# Designing a minibinder for a DUF397 protein

A lone aspartate supplies the only charged side chain in a patch of small polar and hydrophobic residues on our target, a DUF397 domain-containing protein from Pseudonocardiaceae. Facing it is a helical minibinder of 83 residues. All structures and binding outcomes here are computed, not measured.

Target sequence: MTTDPRPHAPSRTGWFKSSFSPSQGGCVEVRFEAAAVLVRDTKDRGEGPTLTIDIAAWPGFLDEVTGIAPAGSNHALHIEPQDEGDVRLRAFDGTTLTYTATEWSAFTNGVAAGQFTLHPVA

Starting binder: SNMSPEERRREIERILKAIELLAKNHPEATEEDFQELMRIRKAGGSPAAMRRLVEKLKKHEDKMNPQQKRMSDRILERIEALQ

Co-folded model of the target and the binder:
């Protein structure tokens, strides 16, 4: 039996969030697609913007998210620190999502726990 | 390359934040490890001390997932670049 270390399965729509996120409230939600990774805020549930990241740029984005790559190094989204530890993600077309420090921290811990890593396919 | 004192300070803080993130998600990290991280940060982020802490966490590499292994290797590379 193979056990996925991710603490919760994607929703029926394929969206999933960090296990460090609370059950209620906003958080970074992610959906993997064939050529892209989609990012949204759970609070919006499809009513707000969705950011699109080229699948090839996802690992570099995660490297900046965890701080192992320099600020500004990823080719996907601008990661913009805000006041009080809030973080704004901004796409090339100017679309933004803003997360509280708590919401963002849950995401970065999920990344470090391997929950958002693309799995290799043969 | 020539890193300004301010650039060096910012890089040290980024490295310390990455070590904290690694430790928070490491199954074998202890309260003593977090206390040591705090001491290192307060003392200005000695590269030797940072390296020792990361290498201690890597002793349990068999308990680390692939992302954690990638993080630890990259952190060590960045620490080396400070020296």
């Amino acid at each position: 039996m193979t056990t996925d270390p991710r603490p919760h399965a994607p929703s029926r729509t394929g969206w999933f969030k960090s296990s460090f996120s609370p059950s209620q409230g906003g958080c970074v939600e992610v959906r993997f697609e064939a050529a892209a990774v989609l990012v949204r805020d759970t609070k919006d549930r499809g009513e707000g913007p969705t950011l699109t990241i080229d699948i090839a740029a996802w690992p570099g984005f995660l490297d900046e998210v965890t701080g192992i790559a320099p600020a500004g190094s990823n080719h996907a989204l601008h990661i913009e620190p805000q006041d009080e530890g809030d973080v704004r993600l901004r796409a090339f077309d100017g679309t933004t999502l803003t997360y509280t420090a708590t919401e963002w921290s849950a995401f970065t811990n999920g990344v470090a726990a391997g929950q958002f890593t693309l799995h290799p396919v043969a | 390359s020539n890193m300004s004192p301010e650039e060096r300070r910012r890089e040290i803080e980024r490295i310390l934040k990455a070590i904290e993130l690694l430790a928070k998600n490491h199954p074998e990290a202890t309260e003593e490890d977090f206390q040591e991280l705090m001491r290192i940060r307060k003392a200005g982020g000695s590269p030797a001390a940072m390296r020792r802490l990361v290498e201690k966490l890597k002793k349990h590499e068999d308990k680390m997932n692939p992302q954690q292994k990638r993080m630890s290797d990259r952190i060590l590379e960045r620490i080396e670049a400070l020296q």

The binder meets the target mainly through helices 1 and 4. Its L21 rests against target T66, T108, N109 and A112, while its R70 pairs with that aspartate, D63. Every swap below is made in the binder, starting from the best design so far and judged against it.

## F34→M

Binder F34, in helix 2, has no lasting contact with the target, so how does methionine here alter the interaction? The predicted interaction is enhanced, and M34 is kept. It makes no steady contact either, and binder N25 stops packing against target N109, so the contacts do not explain the gain.

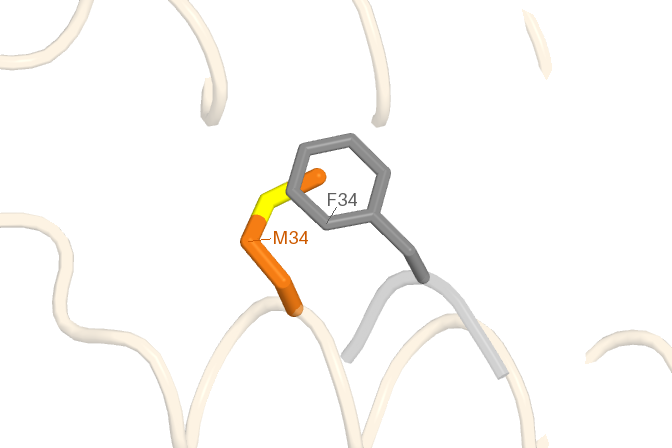
F34→M, with the old side chain gray and the new one orange; target residues, blue when drawn, are out of range here. Dashes in these pictures mark polar contacts in a single prediction; some don't hold up in repeat predictions, and the text doesn't count them.

## L21→F, N25→R, Q67→E and R70→N

Binder L21 touches target T66, T108, N109 and A112, N25 hydrogen-bonds to target N109, Q67 meets target V111, and R70 pairs with target D63. What is the outcome of swapping all four? A large reduction in predicted binding, with no reliable placement of the binder. Removing a positive charge and adding a negative one near D63 may contribute, but no single swap can be blamed.

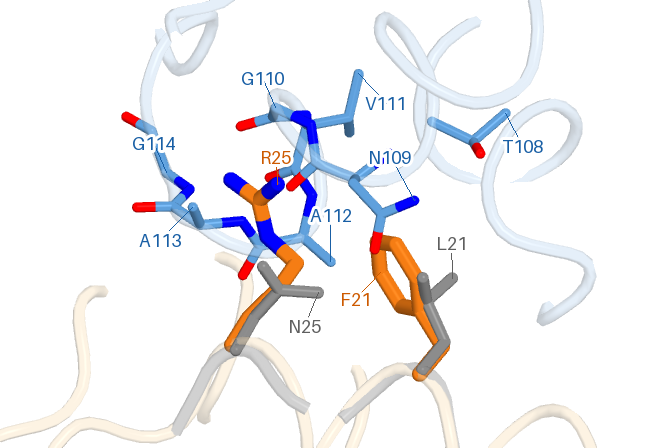
L21→F and N25→R, overlaid on the earlier pose beside target T108, N109 and A112.

## A18→P

Binder A18, in helix 1, makes no steady target contact. True or false: with proline here, binding weakens? False; predicted binding is far better, and P18 is carried forward. Its ring settles against target G67 and I68. Proline usually strains a helix, but its compact shape probably fits this target loop well enough to repay that cost.

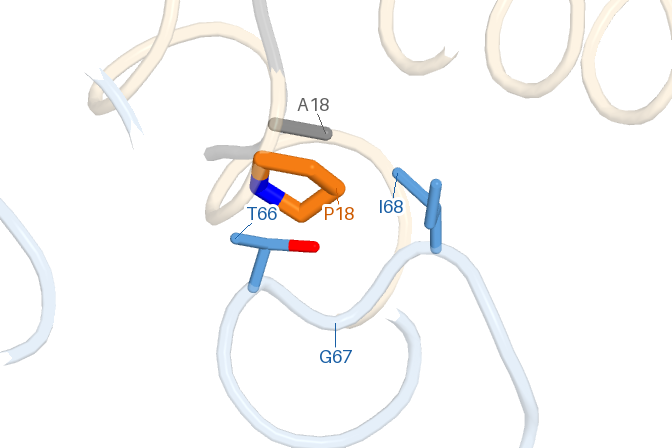
A18→P beside target T66, G67 and I68.

## E6→A

How does trimming binder E6, a helix 1 residue with no stable contact, to alanine affect the interaction? The modelled interaction is essentially unaltered, and E6 stays. Alanine also lies clear of the target, which likely explains the indifference.

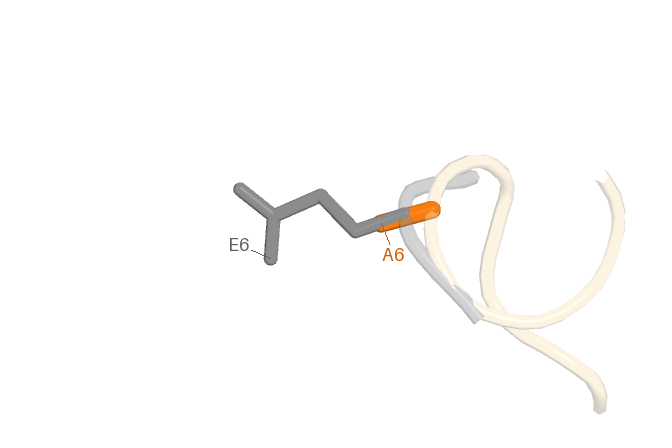
E6→A, with no target residue near enough to draw.

## N65→L

Binder N65, in a loop, hydrogen-bonds to the backbone of target A113. What comes of putting leucine there? A steep drop in predicted binding, so N65 remains. Leucine only grazes target A113 and G114. Its side chain cannot form hydrogen bonds, so the loop probably loses an anchor and gains little packing in return.

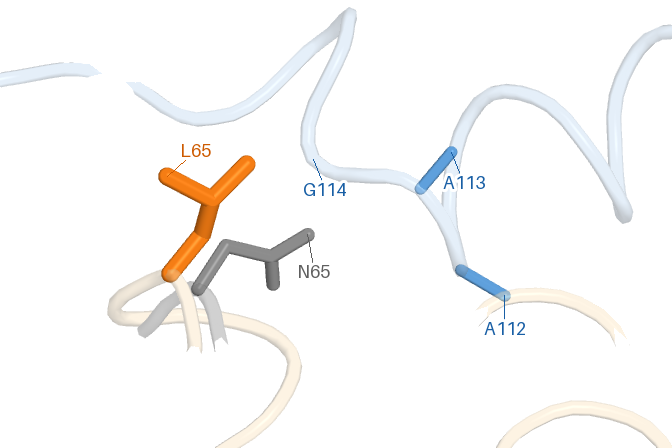
N65→L near target A112, A113 and G114.

## N25→L

Binder N25, in helix 1, hydrogen-bonds to target N109 and lies against both N109 and A112. Is it true that leucine here weakens binding? No; the variant is predicted to bind about as well, and N25 is retained. Leucine gives up the hydrogen bond but touches target F20, N109 and A112, while binder L21 loses contact with N109. The gains and losses seem to cancel.

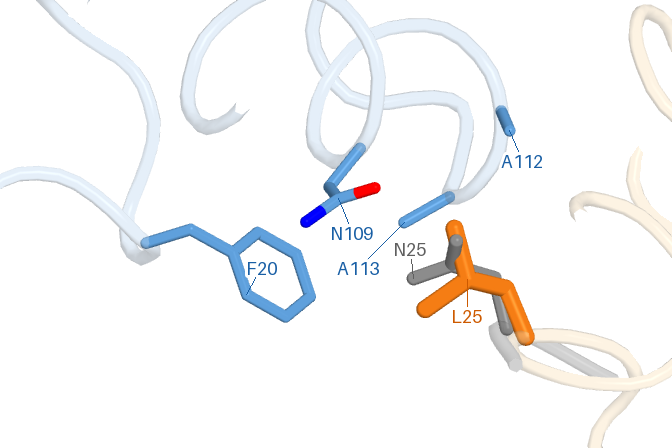
N25→L with target F20, N109, A112 and A113.

## Q67→E

Binder Q67, in helix 4, leans on target V111. How does glutamate change the interaction? The predicted interaction is greatly diminished, and the swap is dropped. Glutamate has nearly the shape of glutamine but brings a negative charge close to target D63, making repulsion the likely cause.

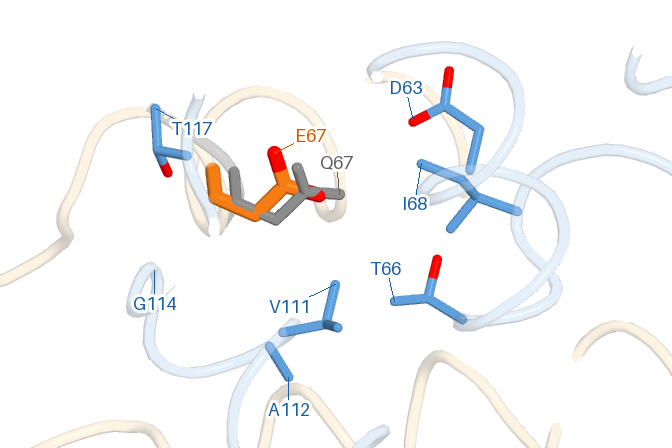
Q67→E among target D63, T66, I68 and V111.

## R74→D

Binder R74 reaches from helix 4 to lie against target I68. What is the outcome with aspartate? A severe reduction in computed binding, so R74 stays. No dependable bound arrangement emerges. Aspartate is probably too short to cover I68, and its charge may be unwelcome near target D63.

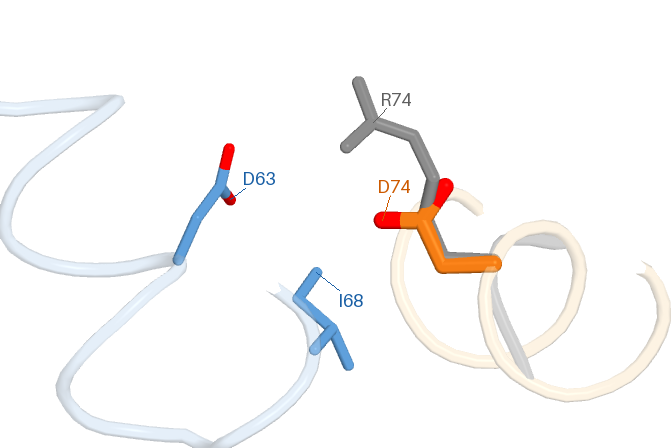
R74→D, overlaid on the earlier pose with target D63 and I68.

## R14→K, L21→G, N65→Y and R70→K

Binder R14, in helix 1, brushes target G67, and L21 sits against target T66, T108, N109 and A112. Binder N65 bonds to the target's A113 backbone, and R70 pairs with target D63. True or false: swapping these four weakens binding? True; the variant is expected to bind far less well and is set aside. Its position on the target is uncertain. Losing the leucine side chain and the asparagine's hydrogen bond could both matter, though their effects cannot be separated here.

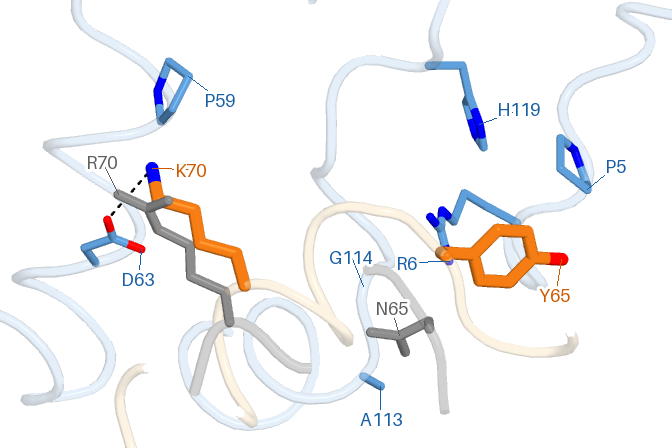
N65→Y and R70→K with target P59, D63, A113 and G114.

## P18→K

Binder P18 nestles against target G67 and I68. How does lysine there alter the interaction? The modelled interaction is sharply diminished, so proline stays. The binder finds no convincing placement. A long, charged side chain plausibly suits this snug, nonpolar contact much less than a small ring does.

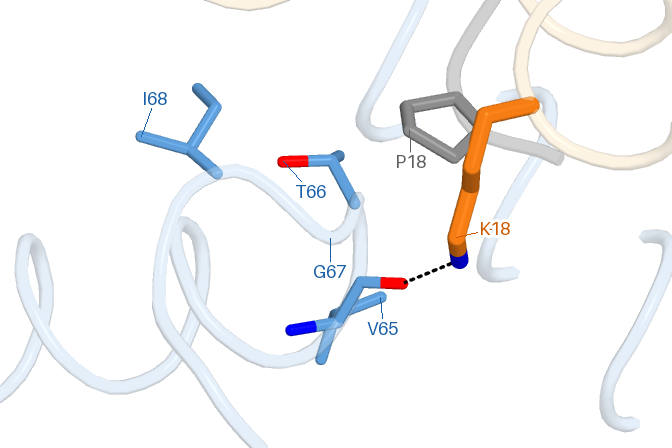
P18→K beside target V65, T66, G67 and I68.

## R14→L, L21→V, Q67→N and R74→Q

In binder helix 1, R14 skims target G67 and L21 meets the patch around target T108; in helix 4, Q67 and R74 touch target V111 and I68, respectively. What follows from these swaps together? A large loss of predicted binding, and none is kept. The bound position is unresolved. Every replacement is shorter, so lost reach is a reasonable guess, without singling out any one swap.

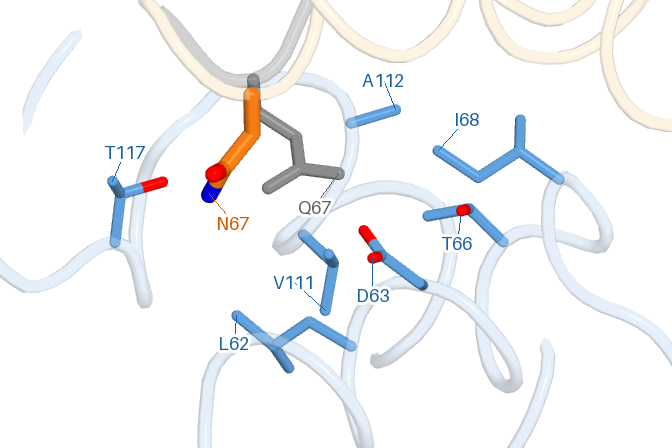
Q67→N, overlaid on the earlier pose near target D63, T66 and V111.

## L21→F

Binder L21, in helix 1, fits among target T66, T108, N109 and A112. Is it true that phenylalanine alone weakens binding? Yes; predicted binding is far poorer, and leucine remains. With no trustworthy pose to inspect, we can only infer that the rigid ring is too bulky for the space leucine occupies.

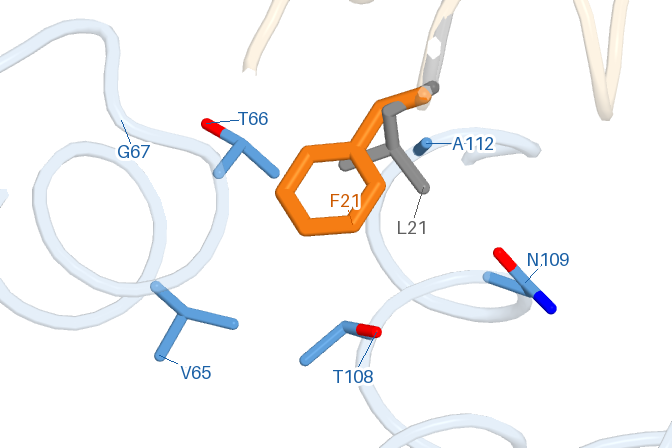
L21→F with target T66, T108, N109 and A112.

## L21→Y

How does the interaction change when tyrosine replaces the same leucine, against the same target patch? The computed interaction is again greatly diminished, and L21 stays. This variant also lacks a well-defined placement. Adding a hydroxyl does not rescue the ring despite the polar neighbors, which suggests a problem of shape.

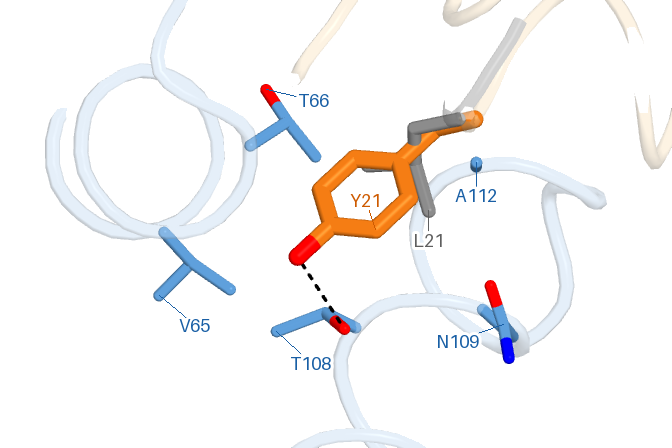
L21→Y with target T66, T108, N109 and A112.

## Q67→R

Binder Q67 touches target V111. What is the outcome of arginine here? An improvement in predicted binding, and R67 joins the best design so far. It forms a salt bridge with target D63, hydrogen-bonds to the P59 backbone and lies along L62 and V111. Binder N65 also gains a bond to the target's A112 backbone. The contrast with glutamate suggests that complementing D63 helps, as may the longer reach.

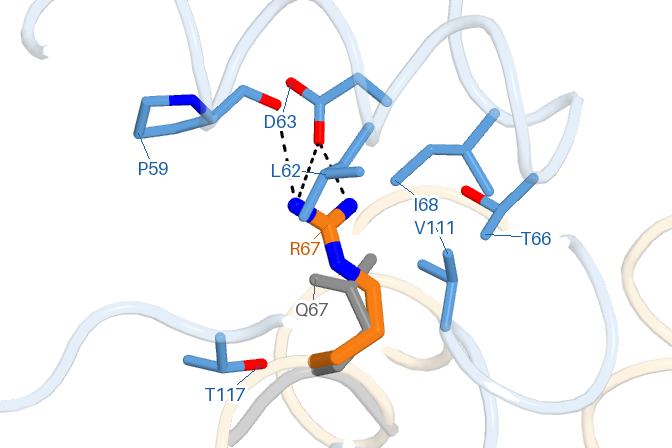
Q67→R among target P59, L62, D63 and V111.

## E80→R

Binder E80, in helix 4, has no persistent target contact. True or false: reversing its charge weakens binding? False; the variant is predicted to bind about as well, and E80 is retained. Arginine makes no steady contact either, so extra positive charge seems of little use without a partner.

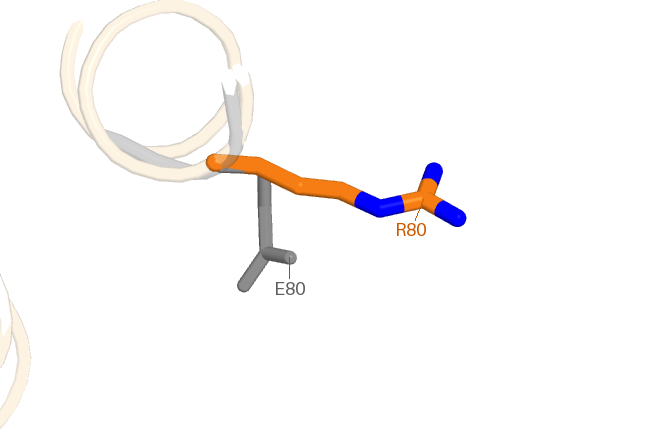
E80→R, with no target residue close enough to show.

## A23→M, H26→F, R67→Y and A81→R

Binder A23 in helix 1, H26 in a loop and A81 in helix 4 make no stable contacts, whereas R67 engages target P59, L62, D63 and V111. How do these swaps alter the interaction? The predicted interaction is enhanced, and all four are carried forward.

Y67 gives up the salt bridge but rests against target L62, T66 and V111, hydrogen-bonding to D63, T66 and the backbone of L62 and D63. Meanwhile, binder N65 loses its bond to target A112, and binder M71 loses touch with target T66. The other new residues stay off the interface. Tyrosine's blend of packing and hydrogen bonding may explain the gain, but no variant isolates it.

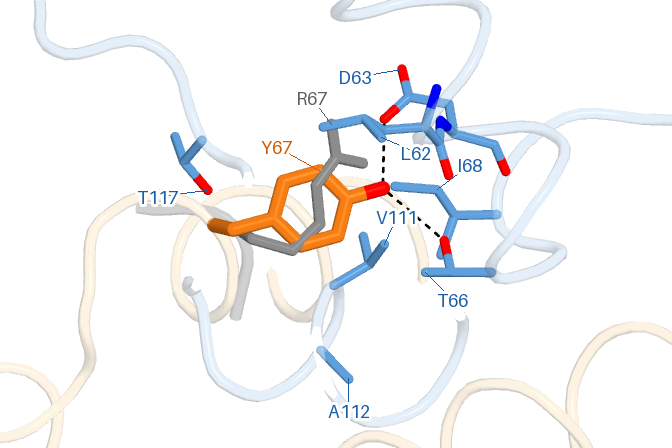
R67→Y among target L62, D63, T66 and V111.

## N25→V

Binder N25 hydrogen-bonds to target N109 and touches N109, A112 and A113. What is the outcome with valine? No meaningful shift in predicted binding, so N25 stays. Valine covers the same residues without the hydrogen bond, suggesting, as leucine does, that packing can suffice here.

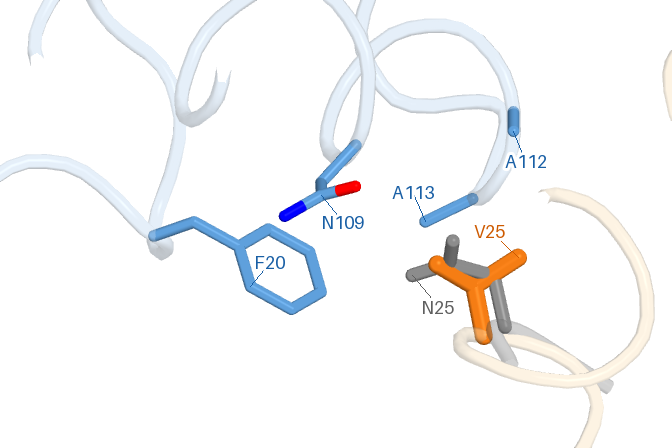
N25→V with target F20, N109, A112 and A113.

## What this target wants from a binder

The best design overall carries A18→P, A23→M, H26→F, F34→M, Q67→Y and A81→R. It is predicted to bind far better than the start, with a confidently modelled interface.

Final binder: SNMSPEERRREIERILKPIELLMKNFPEATEEDMQELMRIRKAGGSPAAMRRLVEKLKKHEDKMNPYQKRMSDRILERIERLQ

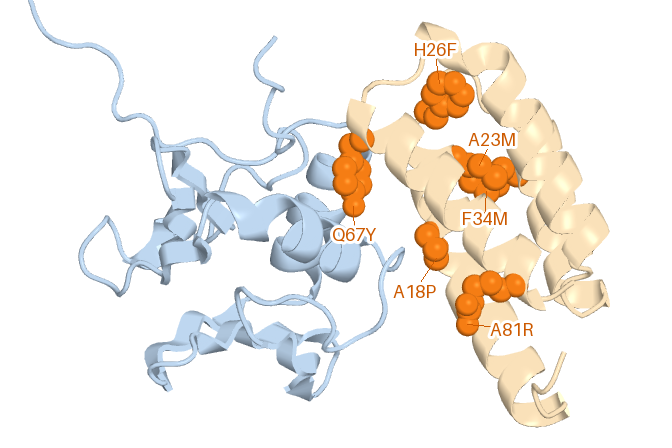
The final complex, with the target pale blue, the binder pale orange and side chains that differ from the start as orange spheres.

On binder helix 1, the predictions favor proline at 18 against target G67 and I68, and leucine at 21 among target T66, T108, N109 and A112. Position 25 is more forgiving, accepting asparagine, leucine or valine. In the binder's loop, they favor asparagine at 65, bonded to the target's A113 backbone.

On helix 4, they favor a side chain at 67 that packs against target L62 and V111 while offering D63 a polar partner, as arginine and tyrosine do. In the final model, binder R70 and R74 both form salt bridges with D63. Binder M71 covers target I68 and A112, while Q68 and R78 bond to the target backbone, though these three are never varied.

The predictions argue against acidic residues at 67 or 74, aromatic rings at 21, lysine at 18 and leucine at 65. Overall, they favor compact hydrophobic side chains in the close contacts of helix 1, with hydrogen-bond donors and positive charge around the target's aspartate.